User: The target is a DUF2513 domain-containing protein from Lactobacillales, possibly just one domain of it, and the design is a 63-residue minibinder.

Target sequence: MKLNVDCVRDLLISCEELPYDSHPTLDYFFGSDVLPNYSKEDISYSMEKLVEAGFIEFKVIRSLGGPSFDGIFLNISWKGHELLDTIRSETVWNKTKDKISNTVGSASIQIIGAVASSISTKLLGL

Starting design: MYFDARFEDGLYNVYLVRDDGSEEAVMEDLTIKMLKSVYRLLLRKYGDQYPISEEFIRIIRNN

Predicted complex (target, then binder):
């Protein structure tokens, strides 16, 4: 399944809006006002990849009858907060997507983070 | 088969208990707040297949 990078960004924003020590299931995110136009499959896949990459801490329930990603949200990791802070800016985000589209066409979350970081550094004159 | 919750070493663990008496931990080291979220997940996802034990239900009701 192809990663929806806008869903990844908006999912991180939805996670940041959660109260401290809040541990919702995926169902919460399916109904989130930040995520109104994403399919359940996009949200689930985006969460799974953010967890796999270490941006989100999540307790996964052991599968009982087939492949499915599910469980409860724990926290955004420090690495996840750094990513969100670089891609939160619409200017940085649009430039990041344009750069990836014009060069490699698609990228992992790790490469997206690296490109966004580079763009942020350039905008700040560093 | 059924889901059970047990308070072990200061936290809750959730088990799937099979008809032959074997057990599998499906989620571990939960606070009561986390356990409430897992309870709702299990009801929604598996509630028509596997019952939730009376002890699990009592824990949720009393907290």
């Amino acid at each position: 399944m192809k990663l929806n990078v806008d869903c990844v960004r908006d999912l991180l924003i939805s996670c940041e809006e959660l109260p401290y020590d809040s541990h919702p299931t995926l169902d919460y995110f399916f109904g989130s006002d930040v995520l109104p136009n994403y399919s359940k499959e996009d949200i689930s896949y985006s969460m799974e990849k953010l967890v796999e990459a270490g941006f989100i801490e999540f307790k996964v329930i052991r599968s009982l009858g087939g492949p499915s990603f599910d469980g409860i949200f724990l926290n955004i990791s420090w690495k996840g907060h750094e990513l969100l802070d670089t891609i939160r800016s619409e200017t940085v985000w649009n430039k990041t997507k344009d750069k990836i589209s014009n060069t490699v066409g698609s990228a992992s979350i790790q490469i997206i983070g690296a490109v966004a970081s580079s763009i942020s550094t350039k905008l700040l004159g560093l | 088969m059924y889901f059970d919750a047990r308070f072990e070493d200061g936290l809750y663990n959730v088990y799937l208990v099979r008809d032959d008496g074997s057990e599998e931990a499906v989620m571990e080291d939960l606070t009561i707040k986390m356990l409430k979220s897992v309870y709702r997940l299990l009801l929604r996802k598996y509630g028509d297949q596997y019952p939730i034990s009376e002890e699990f239900i009592r824990i949720i009701r009393n907290n």

How does the design sit on the target?

Reply: Nothing here is measured in an assay: the structures and all effects on binding are a model's predictions.

The binder's third strand runs along target residues 59 to 64, with backbone hydrogen bonds from Val26 to target Arg62 and from Glu28 to target Lys59. Binder Met27 lies against target Lys59, Ile61 and Ile72. From the binder's first helix, Met34, Val38 and Leu41 cover a patch that includes target His23, Thr25, Gly71, Ile72 and Leu74, while Arg44 and Lys45 pair with target Asp27 and Asp70, respectively. Binder Phe3 and Tyr46 touch target Leu64, in a loop.

Each trial edits the incumbent, the best design so far, and is compared with it.

User: What does Lys33Asn do, in the binder's helix?

Reply: Predicted affinity is essentially unchanged, so the starting design remains the incumbent. Lys33 hydrogen-bonds to the backbone of target Asp21, and asparagine also forms a hydrogen bond with that residue. A shorter, neutral side chain seems to serve equally well.

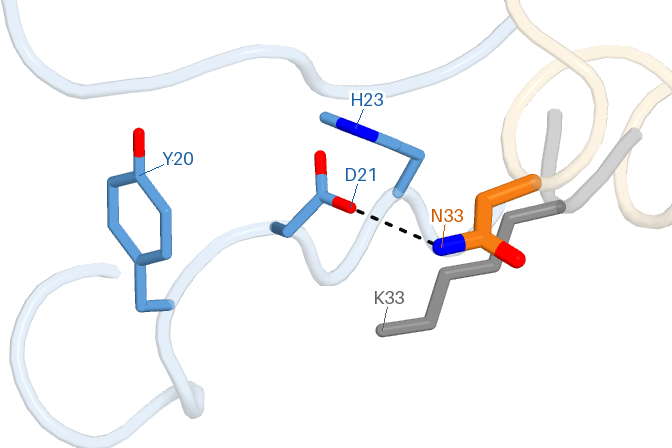
Lys33Asn near target Tyr20, Asp21 and His23, with the old side chain gray, the new one orange and target residues blue. Only one of the repeated predictions is pictured each time, with dashes for its possible hydrogen bonds; the description keeps to bonds found in a majority of the models.

User: And Met34Glu, next door?

Reply: Predicted affinity decreases, and Met34 stays. Glutamate keeps methionine's contacts with target His23, Ile72 and Leu74 and adds a salt bridge to target Lys59. The cost of stripping water from a charged group beside hydrophobic residues probably outweighs that new pairing.

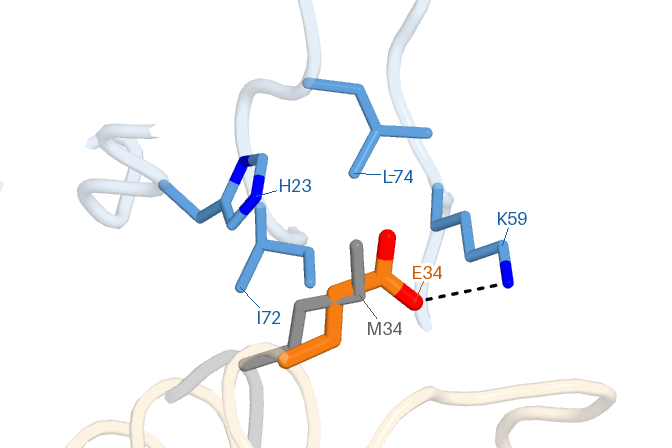
Met34Glu with target His23, Lys59, Ile72 and Leu74.

User: What about Met34Ile?

Reply: This variant is much less likely to bind, by the model, and is set aside. Isoleucine still touches target His23 and Leu74 but loses Ile72, although binder Glu24 gains contact with target Ser63. Isoleucine branches close to the backbone, and among these neighbors it may fit less easily than flexible methionine.

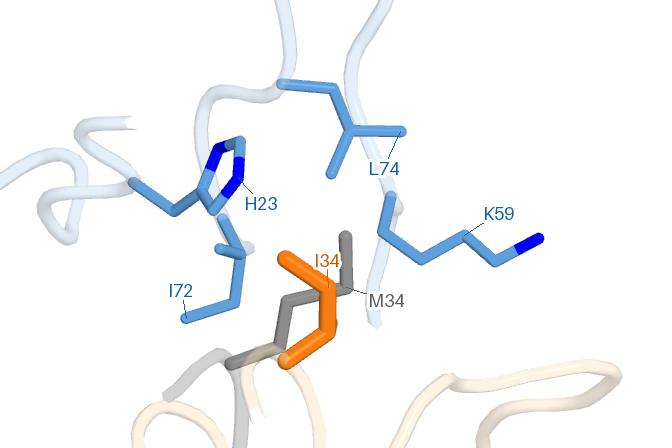
Met34Ile with target His23, Lys59, Ile72 and Leu74.

User: How does Leu41Gly fare, farther along the helix?

Reply: Predicted affinity decreases sharply, so the incumbent keeps Leu41. Leucine rests on target Thr25 and Gly71, whereas glycine only grazes Thr25. Target Gly71 has no side chain, so the binder likely has to supply the bulk that fills this space.

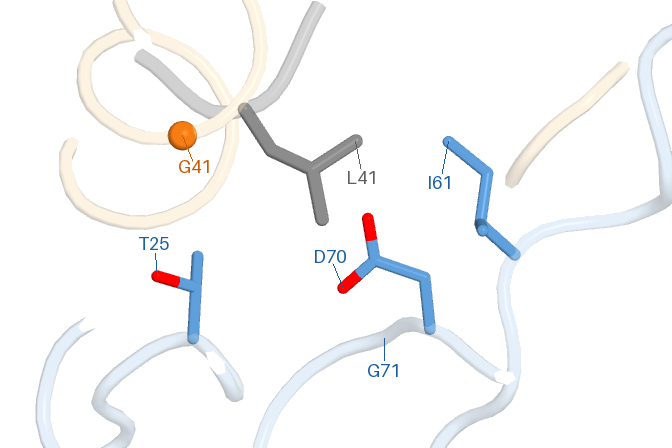
Leu41Gly with target Thr25, Ile61, Asp70 and Gly71.

User: What happens with Val38Asn?

Reply: Binding becomes far less likely, by the model, and the edit is dropped. Val38 sits against target Ile72, but the variant has no reliable placement from which to read new contacts. An amide pressed against that hydrophobic side chain would plausibly lack hydrogen-bond partners.

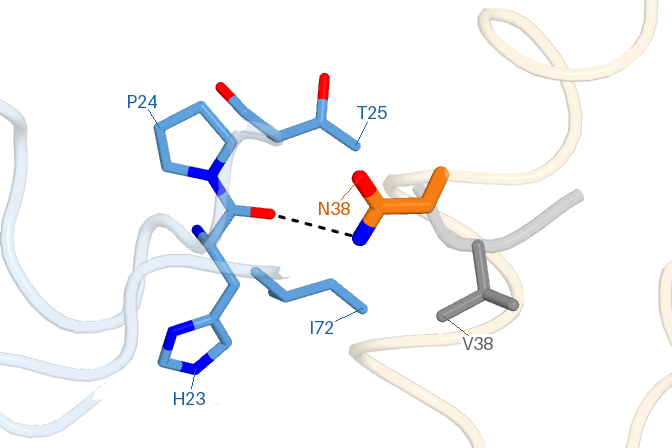
Val38Asn with target His23, Pro24, Thr25 and Ile72.

User: And Leu16Phe, in the binder's second strand?

Reply: Predicted affinity increases, and this design becomes the incumbent. Leucine hardly reaches target Leu64, while the larger phenylalanine ring lies against it. Other contacts appear too: binder Tyr50 with target Leu64, Val26 with target Arg62, and Leu41 with target Ile61. The ring seems to complete a hydrophobic cradle for the target's loop.

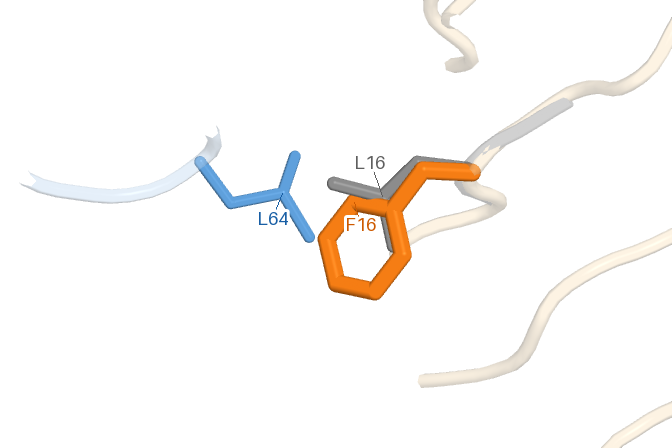
Leu16Phe with target Leu64.

User: What comes of combining Glu23Ser, Met27Leu and Met34Ile?

Reply: There is a large decrease in predicted affinity, and none of them is kept. In the incumbent, binder Glu23 has no lasting target contact, Met27 touches target Lys59, Ile61 and Gly71, and Met34 covers target His23, Ile72 and Leu74. The variant cannot be placed with confidence. Met34Ile is a suspect, given its result alone, but this trial cannot separate the edits.

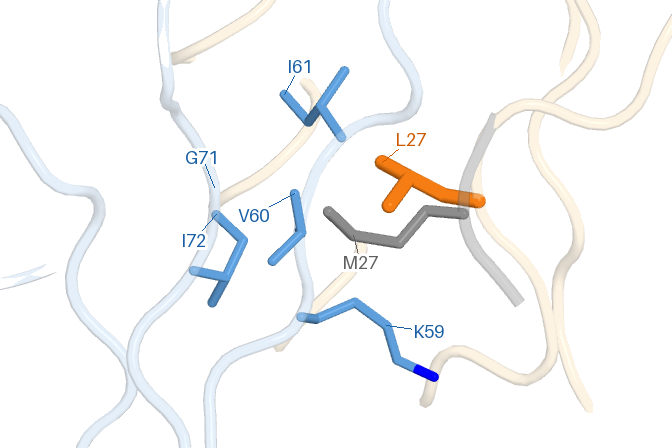
Met27Leu with target Lys59, Val60, Ile61, Gly71 and Ile72.

User: And Met27Leu and Met34Ile together with Val38Gly?

Reply: This design is more likely to bind, by the model, and all three edits pass into the new incumbent. Leu27 contacts target Ile61 and Ile72, and Ile34 now reaches target Ile72 as well as His23 and Leu74. Gly38 only brushes target Ile72, but binder Ser37 gains contact with it, and Lys33 settles against target Asp21 and His23.

Positions 34 and 38 are one helical turn apart, so removing valine may make room for isoleucine to seat properly. That would fit both earlier Ile34 variants, which retain Val38, but no single edit can be credited.

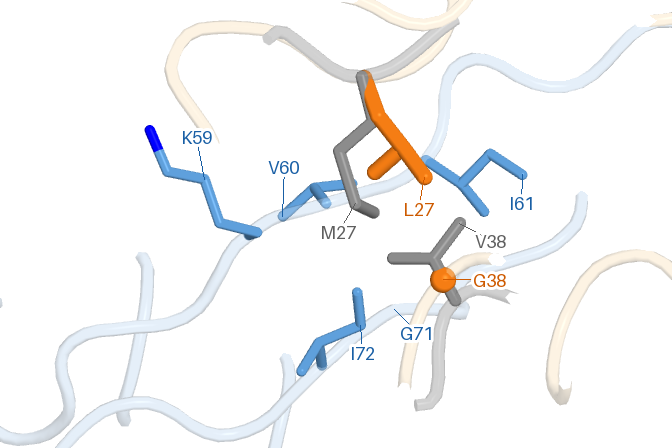
Met27Leu and Val38Gly with target Lys59, Val60, Ile61, Gly71 and Ile72.

User: What do Phe16Leu, Leu27Ala and Ile34Glu do together?

Reply: Predicted affinity decreases steeply, and the incumbent stands. Leu16 still touches target Leu64, but Ala27 loses target Ile72 and barely reaches Val60 and Ile61. Glu34 keeps target His23 and Leu74 while also losing Ile72. Uncovering that residue from two sides is a plausible cause, though each edit's share is unknown.

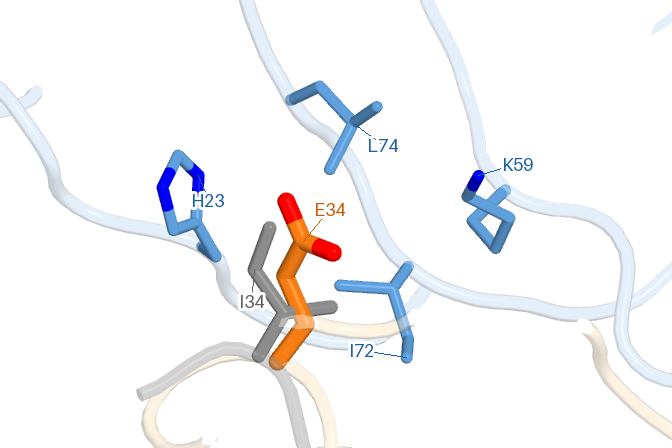
Ile34Glu with target His23, Lys59, Ile72 and Leu74.

User: How about Ala25Ser, in the third strand?

Reply: Predicted affinity holds about level, so Ala25 stays. Both side chains only skim target Arg62. Neighboring binder Glu24 loses its packing and salt bridge with that arginine, which suggests the pairing contributes little.

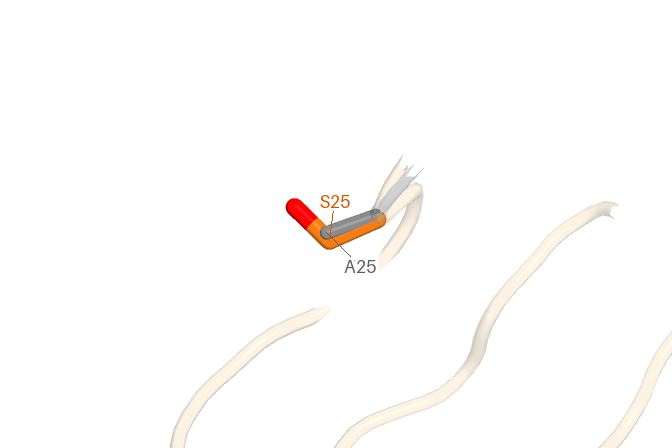
Ala25Ser, with no target residue close enough to be drawn.

User: What is the effect of Arg44Pro, in the helix?

Reply: By the model, the variant is far less likely to bind, and Arg44 is retained. In the incumbent, arginine forms salt bridges with target Asp27 and Asp70; with proline, no dependable pose emerges. Proline removes the charge and can also disrupt a helix, so either effect could be responsible.

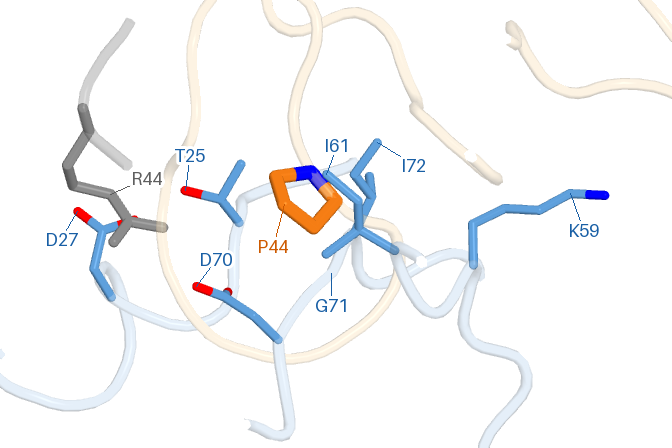
Arg44Pro overlaid on the incumbent's pose, near target Thr25, Asp27 and Asp70.

User: And Glu24Asp with Leu41Phe and Tyr46Val?

Reply: Predicted affinity decreases greatly, leaving the incumbent in place. Binder Glu24 pairs with target Arg62, Leu41 fits against target Thr25, Ile61 and Gly71, and Tyr46 touches target Leu64 and hydrogen-bonds to its backbone. The variant's position is uncertain. Phenylalanine may crowd leucine's space, or valine may leave the loop unsupported, but neither is tested alone.

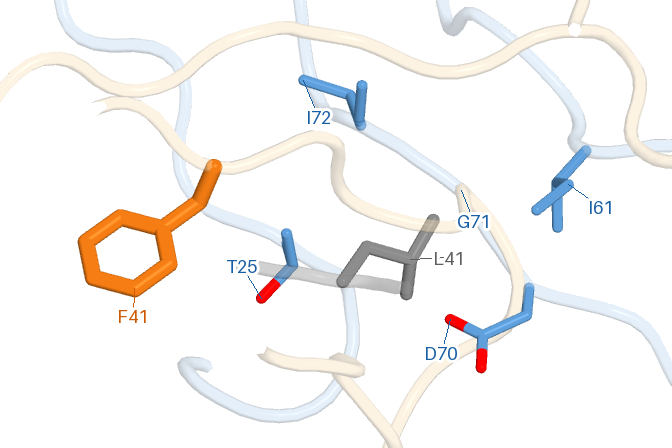
Leu41Phe overlaid on the incumbent's pose, near target Thr25, Ile61 and Gly71.

User: What does Lys33Leu do?

Reply: The design is about as likely to bind as before, by the model, and Lys33 remains. Lysine has a hydrogen bond and a salt bridge with target Asp21 and touches target His23, whereas leucine scarcely meets either. Together with the asparagine result, this suggests those contacts add little, perhaps because water competes for them.

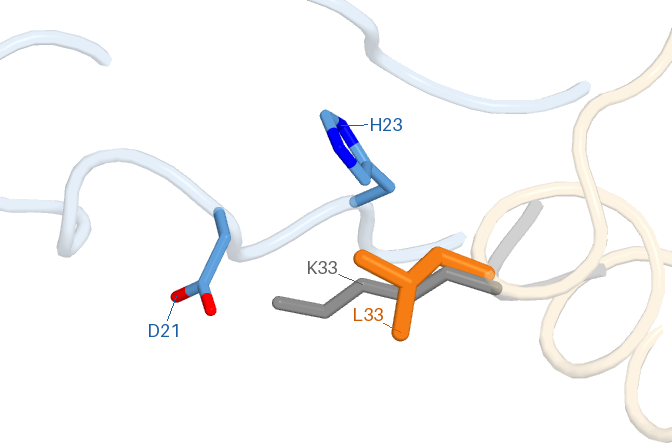
Lys33Leu with target Asp21 and His23.

User: What about Leu27Ala on its own?

Reply: Predicted affinity decreases, so Leu27 stays. Leucine covers target Ile61 and Ile72, while alanine only grazes Val60 and Ile61, probably leaving a hydrophobic gap. The loss is smaller than when Phe16Leu and Ile34Glu accompany it, so one or both of those likely add to the damage in that trial.

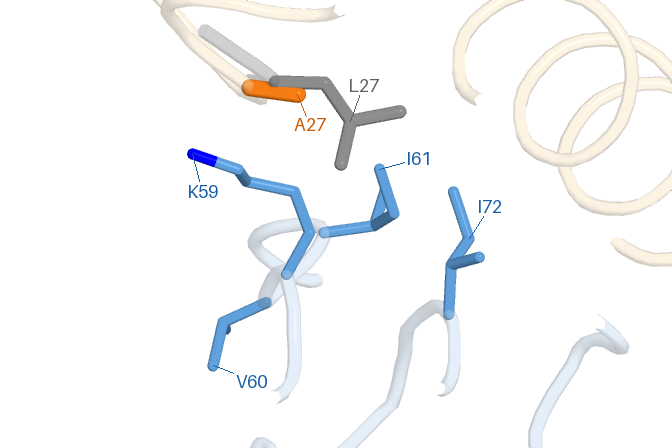
Leu27Ala with target Lys59, Val60, Ile61 and Ile72.

User: And Tyr50Phe, in a binder loop?

Reply: There is no clear change in predicted affinity, and the incumbent keeps Tyr50. Either ring rests on target Leu64, so the hydroxyl appears dispensable. Binder Tyr46 loses its hydrogen bond to the backbone of target Leu64, at no evident cost.

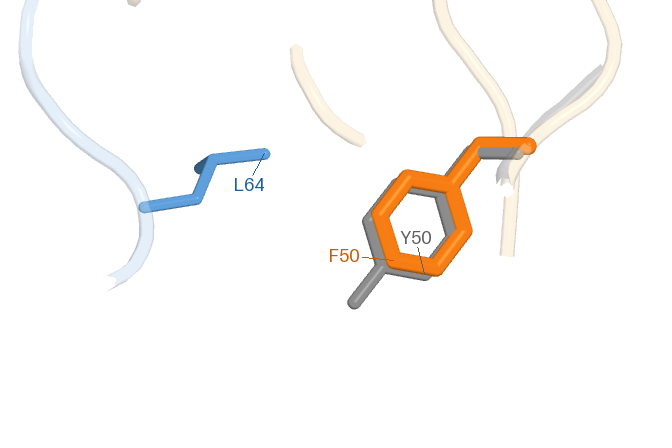
Tyr50Phe with target Leu64.

User: How do Ser37Gln, Leu42Gln and Tyr46Lys fare as a set?

Reply: They make binding much less likely, by the model, and are discarded. Binder Ser37 hydrogen-bonds to the backbone of target His23 and touches target Ile72, Leu42 lightly meets target Ile61, and Tyr46 lies against target Leu64. No trustworthy pose shows what replaces these contacts. Glutamine may be too long for serine's place, and the other edits put polar groups by hydrophobic surfaces, but the cause is unresolved.

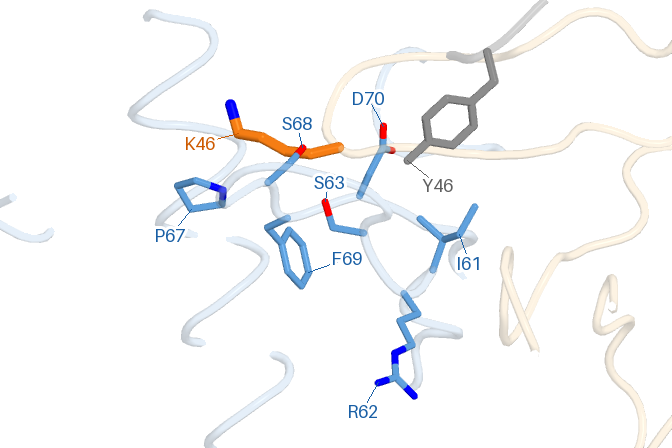
Tyr46Lys overlaid on the incumbent's pose, near target Ile61, Ser63, Ser68 and Asp70.

User: What happens with Arg44Leu?

Reply: A large decrease in predicted affinity follows, and the edit is dropped. Leucine cannot reproduce arginine's salt bridges to target Asp27 and Asp70, and the model finds no convincing placement. Since leucine suits a helix well, this result and the proline one together point to the lost positive side chain as the likely cause.

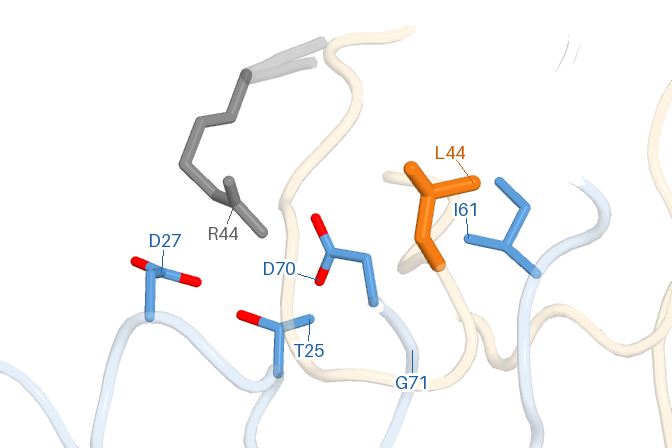
Arg44Leu overlaid on the incumbent's pose, near target Thr25, Asp27 and Asp70.

User: And Glu24Trp, in the third strand?

Reply: Predicted affinity stays much the same, so Glu24 remains. Tryptophan lies against target Arg62 without glutamate's salt bridge, and binder Tyr46 again loses its hydrogen bond to target Leu64. As with Ala25Ser, both interactions that go missing here or nearby seem optional.

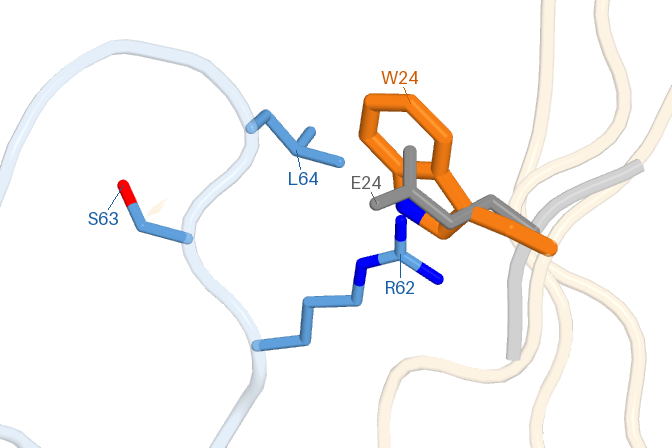
Glu24Trp with target Arg62, Ser63 and Leu64.

User: What about Val26Thr, Glu28Asp and Gly38Ile together?

Reply: The variant is far less likely to bind, by the model, and the incumbent is unchanged. Binder Val26 and Glu28 provide backbone hydrogen bonds to target Arg62 and Lys59, and Gly38 just brushes target Ile72. The variant has no well-defined pose. Backbone bonds could in principle survive these edits, so renewed crowding beside binder Ile34 is a reasonable guess, though the strand edits may contribute.

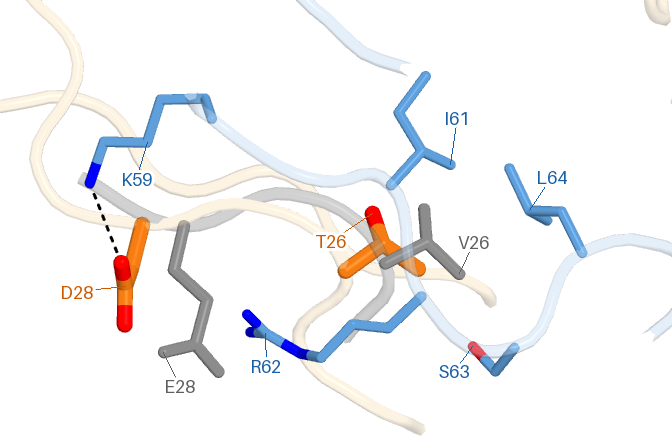
Val26Thr and Glu28Asp overlaid on the incumbent's pose, near target Lys59, Ile61 and Arg62.

User: Which design is best overall?

Reply: The one carrying Leu16Phe, Met27Leu, Met34Ile and Val38Gly. Its predicted affinity increases greatly over the start, and its interface is modelled with confidence.

Final design: MYFDARFEDGLYNVYFVRDDGSEEAVLEDLTIKILKSGYRLLLRKYGDQYPISEEFIRIIRNN

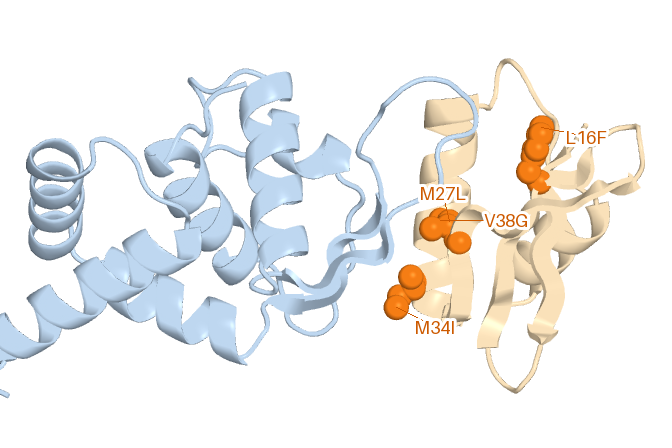
The whole final complex, with the target pale blue, the binder pale orange and side chains that differ from the start as orange spheres.

User: So what does this target want from a binder?

Reply: The predictions favor a well-fitted hydrophobic center over target Ile61, Gly71, Ile72 and Leu74, beside a strand that hydrogen-bonds along target residues 59 to 62. That means leucine rather than alanine at binder position 27, leucine at 41, and a nonpolar residue at 34. Isoleucine at 34 is favored only in the company of Leu27 and Gly38, so those positions are best chosen together.

The predictions also favor phenylalanine at binder position 16, joining the other aromatic rings around target Leu64, and arginine at 44, facing target Asp27 and Asp70. Binder positions 24, 25 and 33 tolerate the substitutions tried, and 50 accepts tyrosine or phenylalanine.

They argue against glutamate at binder position 34, asparagine at 38, glycine at 41, and leucine or proline at 44, and they suggest avoiding a branched side chain at 38 beside Ile34.